Mutating a nanobody against a Mycoplasmatota thioredoxin

The target is a thioredoxin from Mycoplasmatota: MTVINSSQEFKKTLEENERVLVDFYADWCGPCKMMAPLFEQASKEVTGVTFAKLNVDVVAEVAQEFQIFSIPTTIAFLKGKMVGQPTPGFMPKEQIIKLANTLKSE

The starting binder is a nanobody, numbered sequentially rather than by an antibody scheme: EVQLVESGGGLVQPGGSLRLSCAASGRTDSVPIMGWYRQAPGKGRELVAGILVKSGVTGYADSVKGRFTISRDNAKNTLYLQMNSLRPEDTAVYYCAFKDPDEGSELGEFPVYWGQGTLVTVSS

Backbone model:
């Protein structure tokens, strides 16, 4: 699990990893707290995808770039580019795994 | 208890501008998500713009991007929506909403507090 603490770390994460799944969250967000352990579990079950999390109150620049005003929101990246649309809302582990696996089919 | 009162609606010509205000009273400290919704005649209520209070991050419906700007004034406990380049399809009753997502709540499903709305009419 990669923790992104700055815009520079966000760019580096996307540059260094072909397949990235980012969880946009905040410490005050109840559904985010419920999803966090499931996101962690998915990161241990899916190989070949970098799981990262980004606190929107810490890295507001990136959250603004992607217009993250609903949390949790999960965004998938392939070769540094967003794939599909942001996925707003709580996801059970199986849905997180399914989303991560879509990055491996390309 | 939170009470929300919208104001600033009215009749405006296409291409014109309006600024909506939402005055909040009651327990509004620590409300983390605020937004504007609208409901056109015969249609459902849709999200127009939202803001995450702590970070200041904003987001907009595609139909209003580049034309509308959400902002707030913490000292006055007021949420604003600046609407520029108005079009007839922007005609609707506009509502402000304050959301406090807690454990077990879905963010997109439950605005916790609503105002009574302010009518915006863009005449053709």
């Amino acid at each position: 699990m990669t923790v992104i603490n700055s815009s520079q770390e966000f760019k580096k994460t996307l540059e260094e990893n072909e397949r990235v799944l980012v969880d946009f969250y905040a410490d005050w967000c109840g559904p985010c707290k419920m999803m966090a352990p499931l996101f962690e579990q998915a990161s241990k079950e899916v190989t070949g995808v970098t799981f990262a999390k980004l606190n929107v109150d810490v890295v507001a620049e990136v959250a603004q770039e992607f217009q993250i005003f609903s949390i949790p929101t999960t965004i998938a990246f392939l070769k540094g580019k967003m794939v599909g649309q942001p996925t707003p809302g709580f996801m059970p582990k199986e849905q997180i795994i399914k989303l991560a696996n879509t990055l491996k089919s390309e | 208890e939170v009470q929300l009162v919208e104001s600033g609606g009215g009749l405006v010509q296409p291409g014109g501008s309006l600024r909506l205000s939402c005055a909040a009273s009651g327990r509004t400290d620590s409300v983390p998500i605020m937004g504007w919704y609208r409901q056109a005649p015969g249609k459902g209520r849709e999200l127009v713009a939202g803001i995450l209070v702590k970070s200041g991050v904003t987001g907009y419906a595609d139909s209003v991007k580049g034309r509308f700007t959400i902002s707030r004034d913490n000292a006055k406990n007021t949420l604003y929506l600046q609407m520029n380049s108005l079009r007839p399809e922007d005609t609707a009753v506009y509502y402000c909403a304050f959301k406090d997502p807690d454990e077990g709540s879905e963010l997109g499903e439950f605005p916790v507090y609503w105002g009574q709305g302010t009518l915006v009419t863009v005449s053709s």

The site lies by thioredoxin's redox-active motif, which runs from W28 to C32. It takes in loop residues W28, C29, V56, D57, Q67 to I71 and F90, and helical residues G30, P31, M34, A60, A63 and Q64. At the start, the nanobody's P32 and I33 in CDR1 and P101 in CDR3 lie against target W28, while framework L47 meets target F69. From CDR2, L52 contacts target V56 and F69, K54 rests on target D57, V57 sits among target A60, A63, Q64 and I68, and T58 hydrogen-bonds to target Q64.

Every structure and binding effect described here is computed, and none is measured. All mutations are in the nanobody, each made on the best design so far and judged against it.

Mutant 1. G59L puts a leucine on a CDR2 glycine that only brushes target Q67 and F69. The predicted effect on binding is negative. The mutant has no reliable docked position, perhaps because the strand runs too close to the target to admit a side chain.

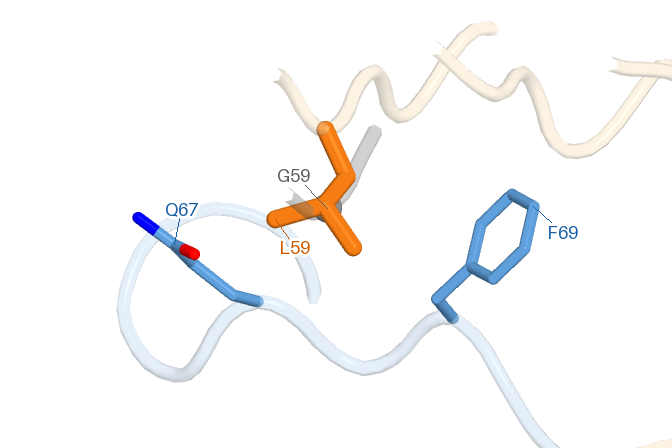
G59L beside target Q67 and F69, with the old side chain in gray, the new one in orange and target residues in blue. These views use one predicted model apiece and draw its polar contacts as dashes; the text follows the consensus of the predictions, so the two can differ.

Mutant 2. L52S shortens the CDR2 leucine that rests on target V56 and F69. This is predicted to diminish binding, and the complex becomes uncertain. A small polar serine probably leaves these hydrophobic side chains poorly covered.

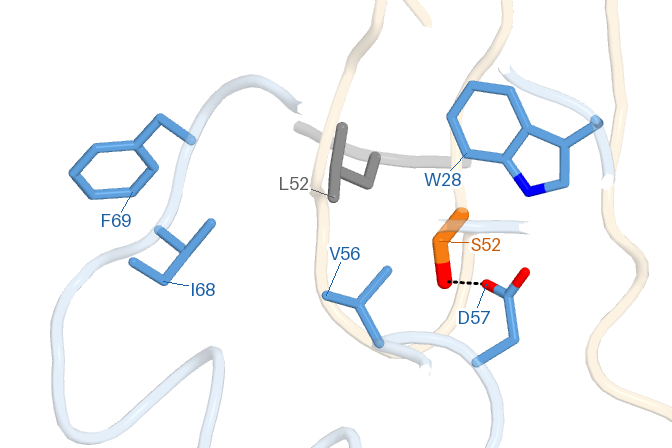
L52S with target W28, V56, D57, I68 and F69.

Mutant 3. S55 in CDR2 grazes target V56, D57 and A60, and S55V makes it branched and nonpolar. The predicted effect is negative. No dependable binding mode emerges; valine may be awkward in a turn so close to the target's aspartate.

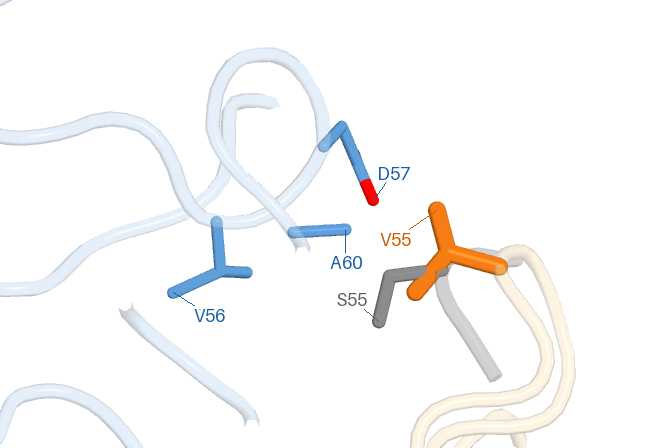
S55V near target V56, D57 and A60.

Mutant 4. S105L enlarges a CDR3 serine that makes only glancing contact with target P31. The mutation is predicted to diminish binding. The model cannot place the nanobody with any certainty, so there are no new contacts to explain why.

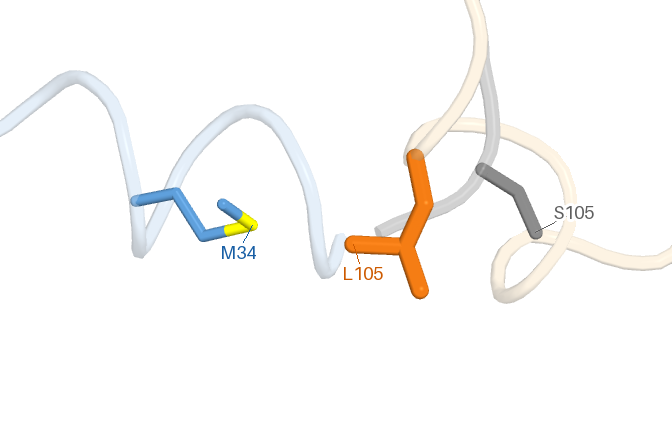
S105L, overlaid on the earlier design's pose, with target M34.

Mutant 5. S105W tries a large aromatic ring on the same serine at the edge of target P31. Its predicted effect is negative too, again without a trustworthy complex. Taken with leucine, this suggests that the loop favors something small or polar here.

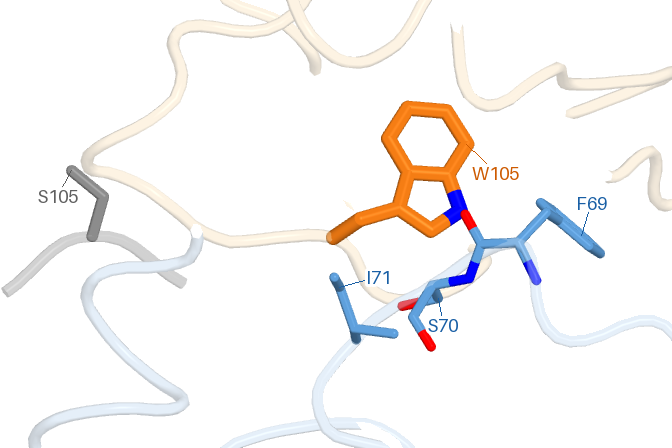
S105W, overlaid on the earlier design's pose, with target F69, S70 and I71.

Mutant 6. S55D brings a negative charge to the serine that skims target V56, D57 and A60. It is predicted to diminish binding, and the docking is unresolved. Repulsion from target D57 could contribute, but neutral valine also loses, so the shared cause may be a need for serine's small size.

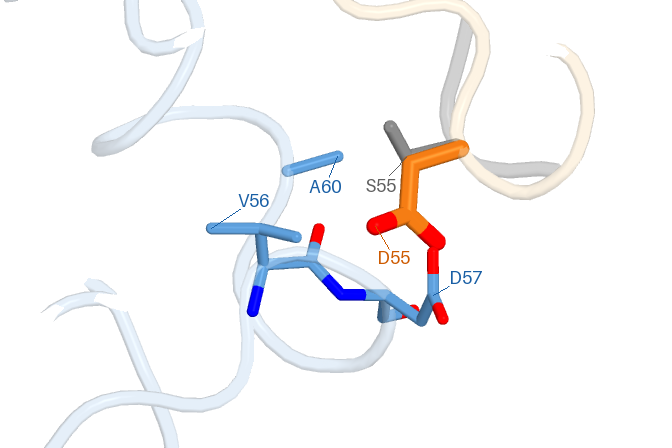
S55D, overlaid on the earlier design's pose, with target V56, D57 and A60.

Mutant 7. V57I adds one carbon to the CDR2 valine nestled among target A60, A63, Q64 and I68. Conservative as that is, the predicted effect is negative. The nanobody has no well-defined placement, and valine may already fill this shallow hollow.

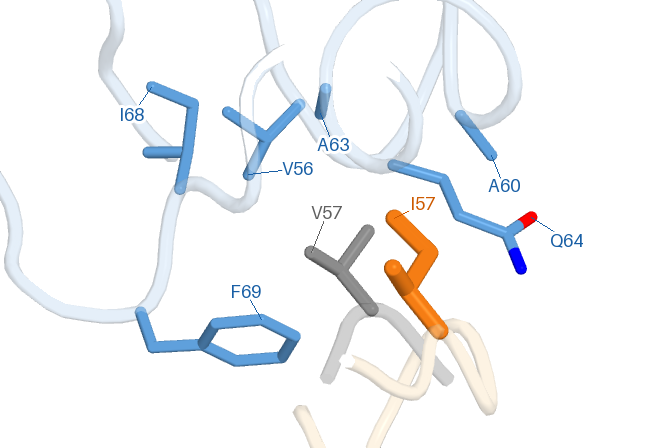
V57I among target V56, A60, A63, Q64, I68 and F69.

Mutant 8. G50 in CDR2 lies just within reach of target F69, and G50Y gives it an aromatic ring. The change is predicted to diminish binding. No convincing complex results, possibly because tyrosine takes up the space that F69 needs between nanobody L47 and L52.

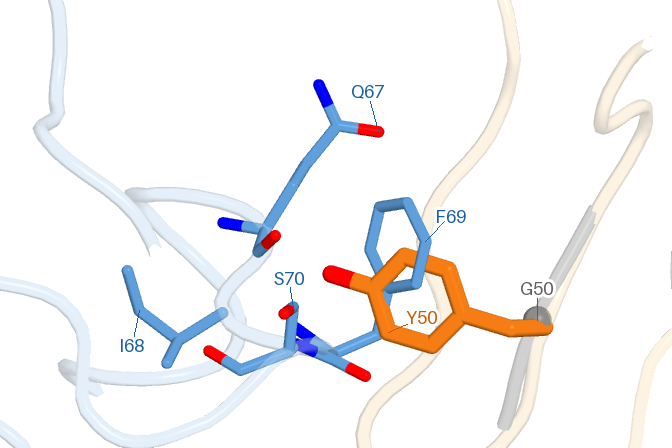
G50Y, overlaid on the earlier design's pose, with target Q67, I68, F69 and S70.

Mutant 9. L52T replaces the leucine on target V56 and F69 with threonine. The predicted effect is negative, and the binding mode is left in doubt. Threonine has a methyl group that serine lacks, but both probably fall short of leucine's hydrophobic reach.

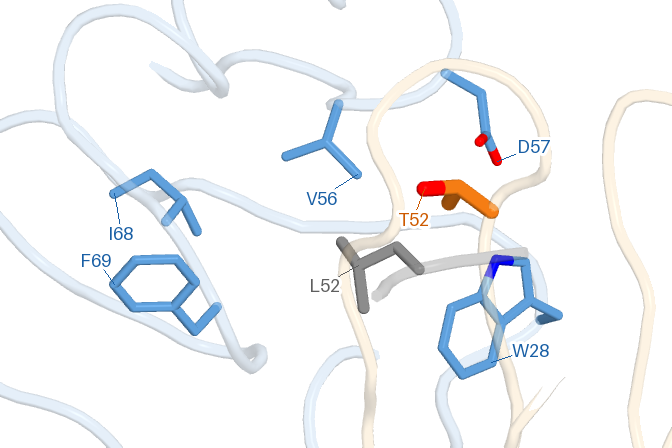
L52T with target W28, V56, D57, I68 and F69.

Mutant 10. E103Y exchanges a CDR3 glutamate, which has no lasting contact with the target, for tyrosine. This is predicted to diminish binding. The mutant does not dock reliably, and the contacts offer no explanation.

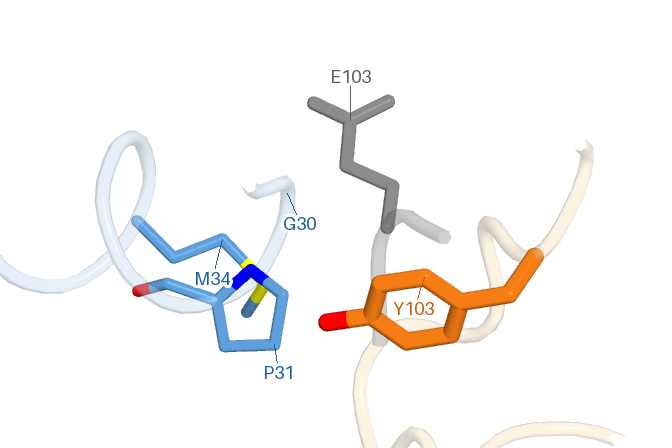
E103Y, overlaid on the earlier design's pose, with target G30, P31 and M34.

Mutant 11. V57P puts proline in place of the valine against target A60, A63, Q64 and I68. Here the predicted effect is negative, with no settled arrangement of the two proteins. Proline restricts the backbone next to the hydrogen-bonding nanobody T58, and with isoleucine also disfavored, valine's particular shape seems to matter.

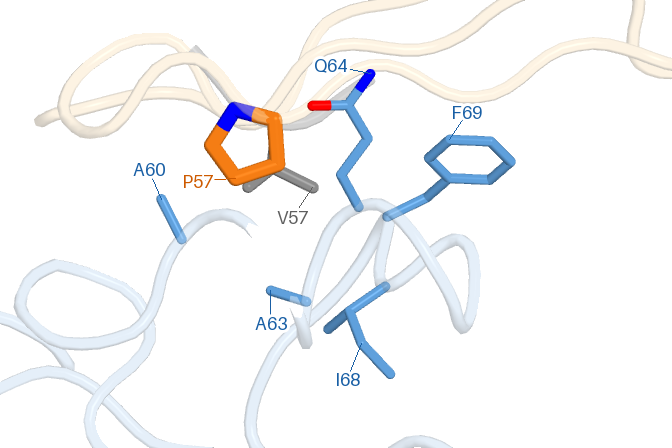
V57P among target A60, A63, Q64, I68 and F69.

Mutant 12. G56L adds a side chain to a CDR2 glycine in faint contact with target Q64. The mutation is predicted to diminish binding. The modelled complex is unreliable; the turn may need backbone angles that come easily only to glycine.

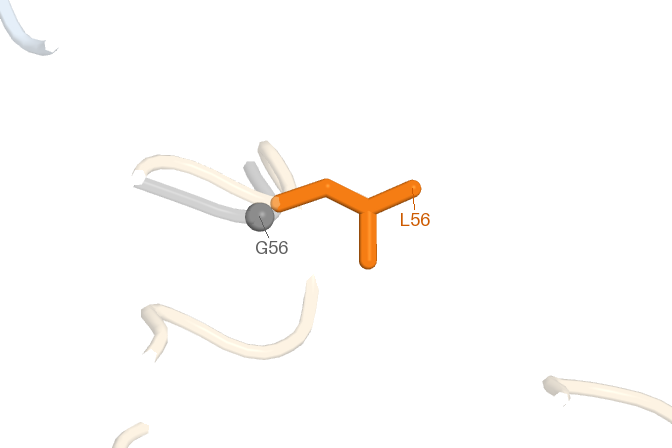
G56L, with no target residue close enough to be drawn.

Mutant 13. G104Y places tyrosine on a CDR3 glycine that makes no consistent contact with the target. The predicted effect is strongly positive. The new ring lies across target G30, P31 and M34, a largely nonpolar patch at the start of a helix. A flat aromatic suits such a surface and probably gives CDR3 an anchor. G104Y is carried forward.

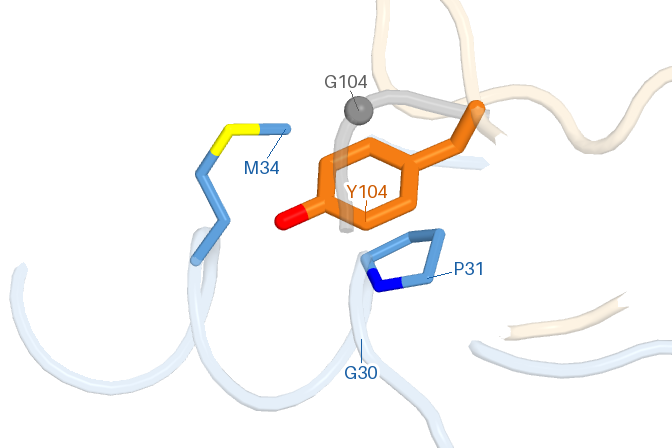
G104Y with target G30, P31 and M34.

Mutant 14. P32G removes the CDR1 proline ring that sits against target W28. This is predicted to boost binding greatly. Glycine hardly reaches the tryptophan, so its own contacts do not explain the gain. A freer backbone may let the neighboring residues settle better around W28. The best design so far becomes G104Y/P32G.

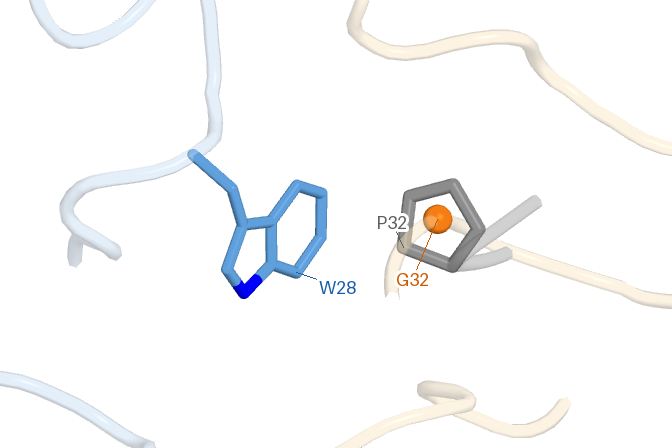
P32G next to target W28.

Mutant 15. P111L changes a CDR3 proline that stays clear of the target. Its predicted effect is positive. Leucine makes no regular contact either, but nanobody P101 gains a backbone-to-backbone hydrogen bond with target G30, while nanobody F110 comes off target C29. The benefit is probably indirect, through a resettling of the loop. The best design so far is now G104Y/P32G/P111L.

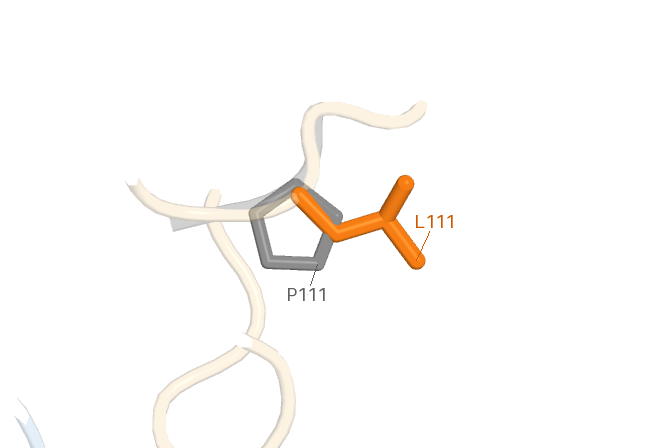
P111L, with no target residue near enough to be shown.

Mutant 16. Y104N swaps the tyrosine covering target G30, P31 and M34 for asparagine. The swap is predicted to diminish binding. Asparagine still meets G30 and P31 but misses M34, and the hydrogen bond from nanobody P101 to target G30 disappears. The ring apparently both spans the patch and helps hold the loop, so tyrosine stays.

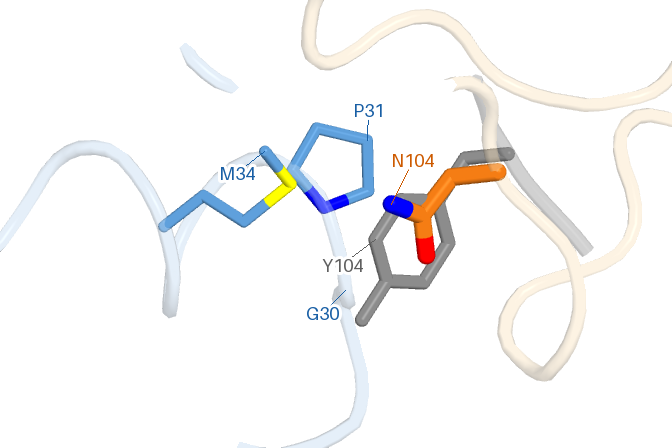
Y104N with target G30, P31 and M34.

Mutant 17. V31 in CDR1 leans on target W28 in the best design so far, and V31T turns one of its methyl groups into a hydroxyl. The predicted effect is essentially neutral. Threonine keeps the contact, suggesting that shape counts for more than polarity here. Valine is retained.

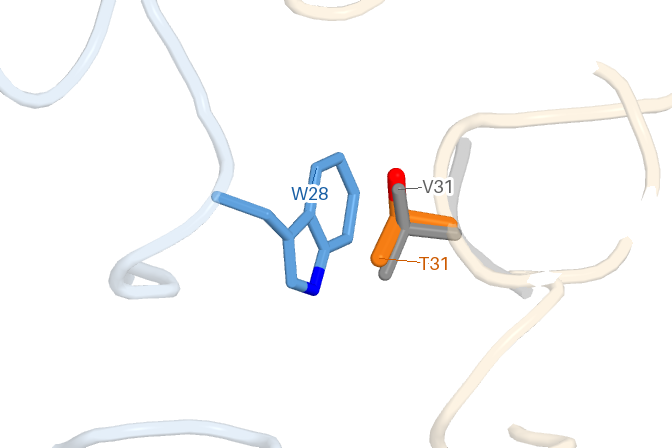
V31T next to target W28.

Mutant 18. G108S adds a small polar side chain to a CDR3 glycine that lightly touches target P31, M34 and F90. The predicted effect is negative. Serine presses on target F90, and nanobody F110 returns to target C29, the contact it gave up with P111L. These added contacts may reflect a shift toward a less favorable loop shape, and the mutation is dropped.

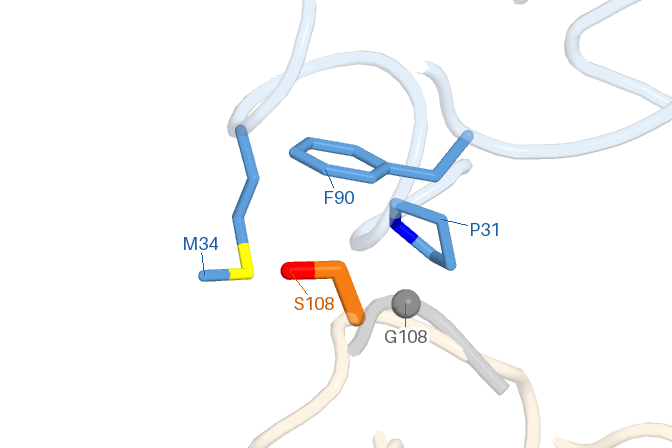
G108S with target P31, M34 and F90.

Mutant 19. G59N introduces asparagine at the CDR2 glycine that skirts target Q67 and F69. It is predicted to diminish binding sharply. Asparagine does lie against both residues, but contact need not mean a good fit. Since nonpolar leucine also loses here, the likelier problem is a lack of room for either side chain.

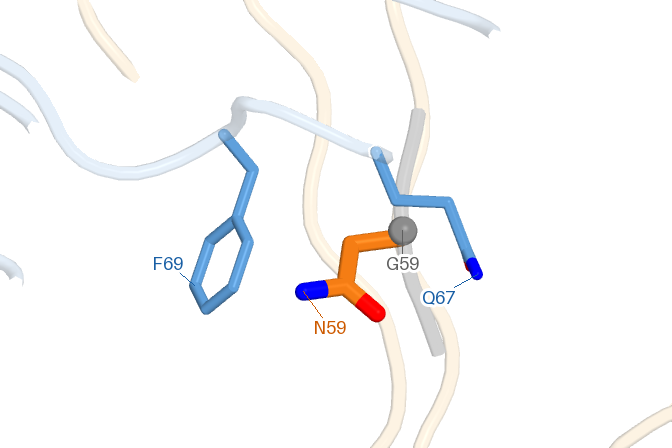
G59N beside target Q67 and F69.

The best design overall is P32G/G104Y/P111L, which is predicted to bind far better than the start and has a confidently modelled interface: EVQLVESGGGLVQPGGSLRLSCAASGRTDSVGIMGWYRQAPGKGRELVAGILVKSGVTGYADSVKGRFTISRDNAKNTLYLQMNSLRPEDTAVYYCAFKDPDEYSELGEFLVYWGQGTLVTVSS

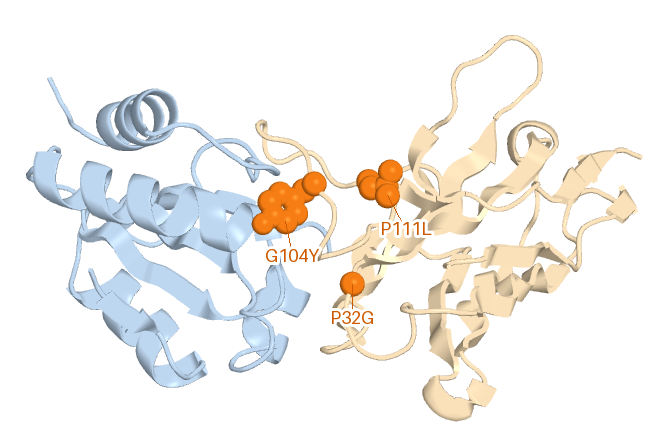
The final complex, with the target in pale blue, the nanobody in pale orange and the side chains that differ from the start as orange spheres.

The predictions favor a binder that covers the target's exposed nonpolar surfaces while staying compact where the backbones approach. Target G30, P31 and M34 want a broad ring, supplied by nanobody Y104, with F110 also on P31 and the P101 backbone bonded to G30. Target W28 is met by nanobody V31, I33 and P101, and threonine serves about as well at 31. Glycine is favored over proline at nanobody position 32, and leucine over proline at 111, probably for the loop shapes they allow.

Across the site, target V56 and F69 favor a hydrophobic leucine at nanobody position 52, and the hollow formed by target A60, A63, Q64 and I68 favors valine at 57. Nanobody L47 on target F69, K54 on target D57, and backbone hydrogen bonds from nanobody T58 and Y60 to target Q64 and Q67 complete the interface, though no mutant tests them.

The predictions argue against short polar residues at nanobody positions 52 and 104, against enlarging the glycines at 50, 56, 59 and 108 or the serines at 55 and 105, and against tyrosine at 103. Many of those mutants yield no reliable complex, so the reasons remain tentative, but a residue that only grazes this target does not necessarily have room to grow.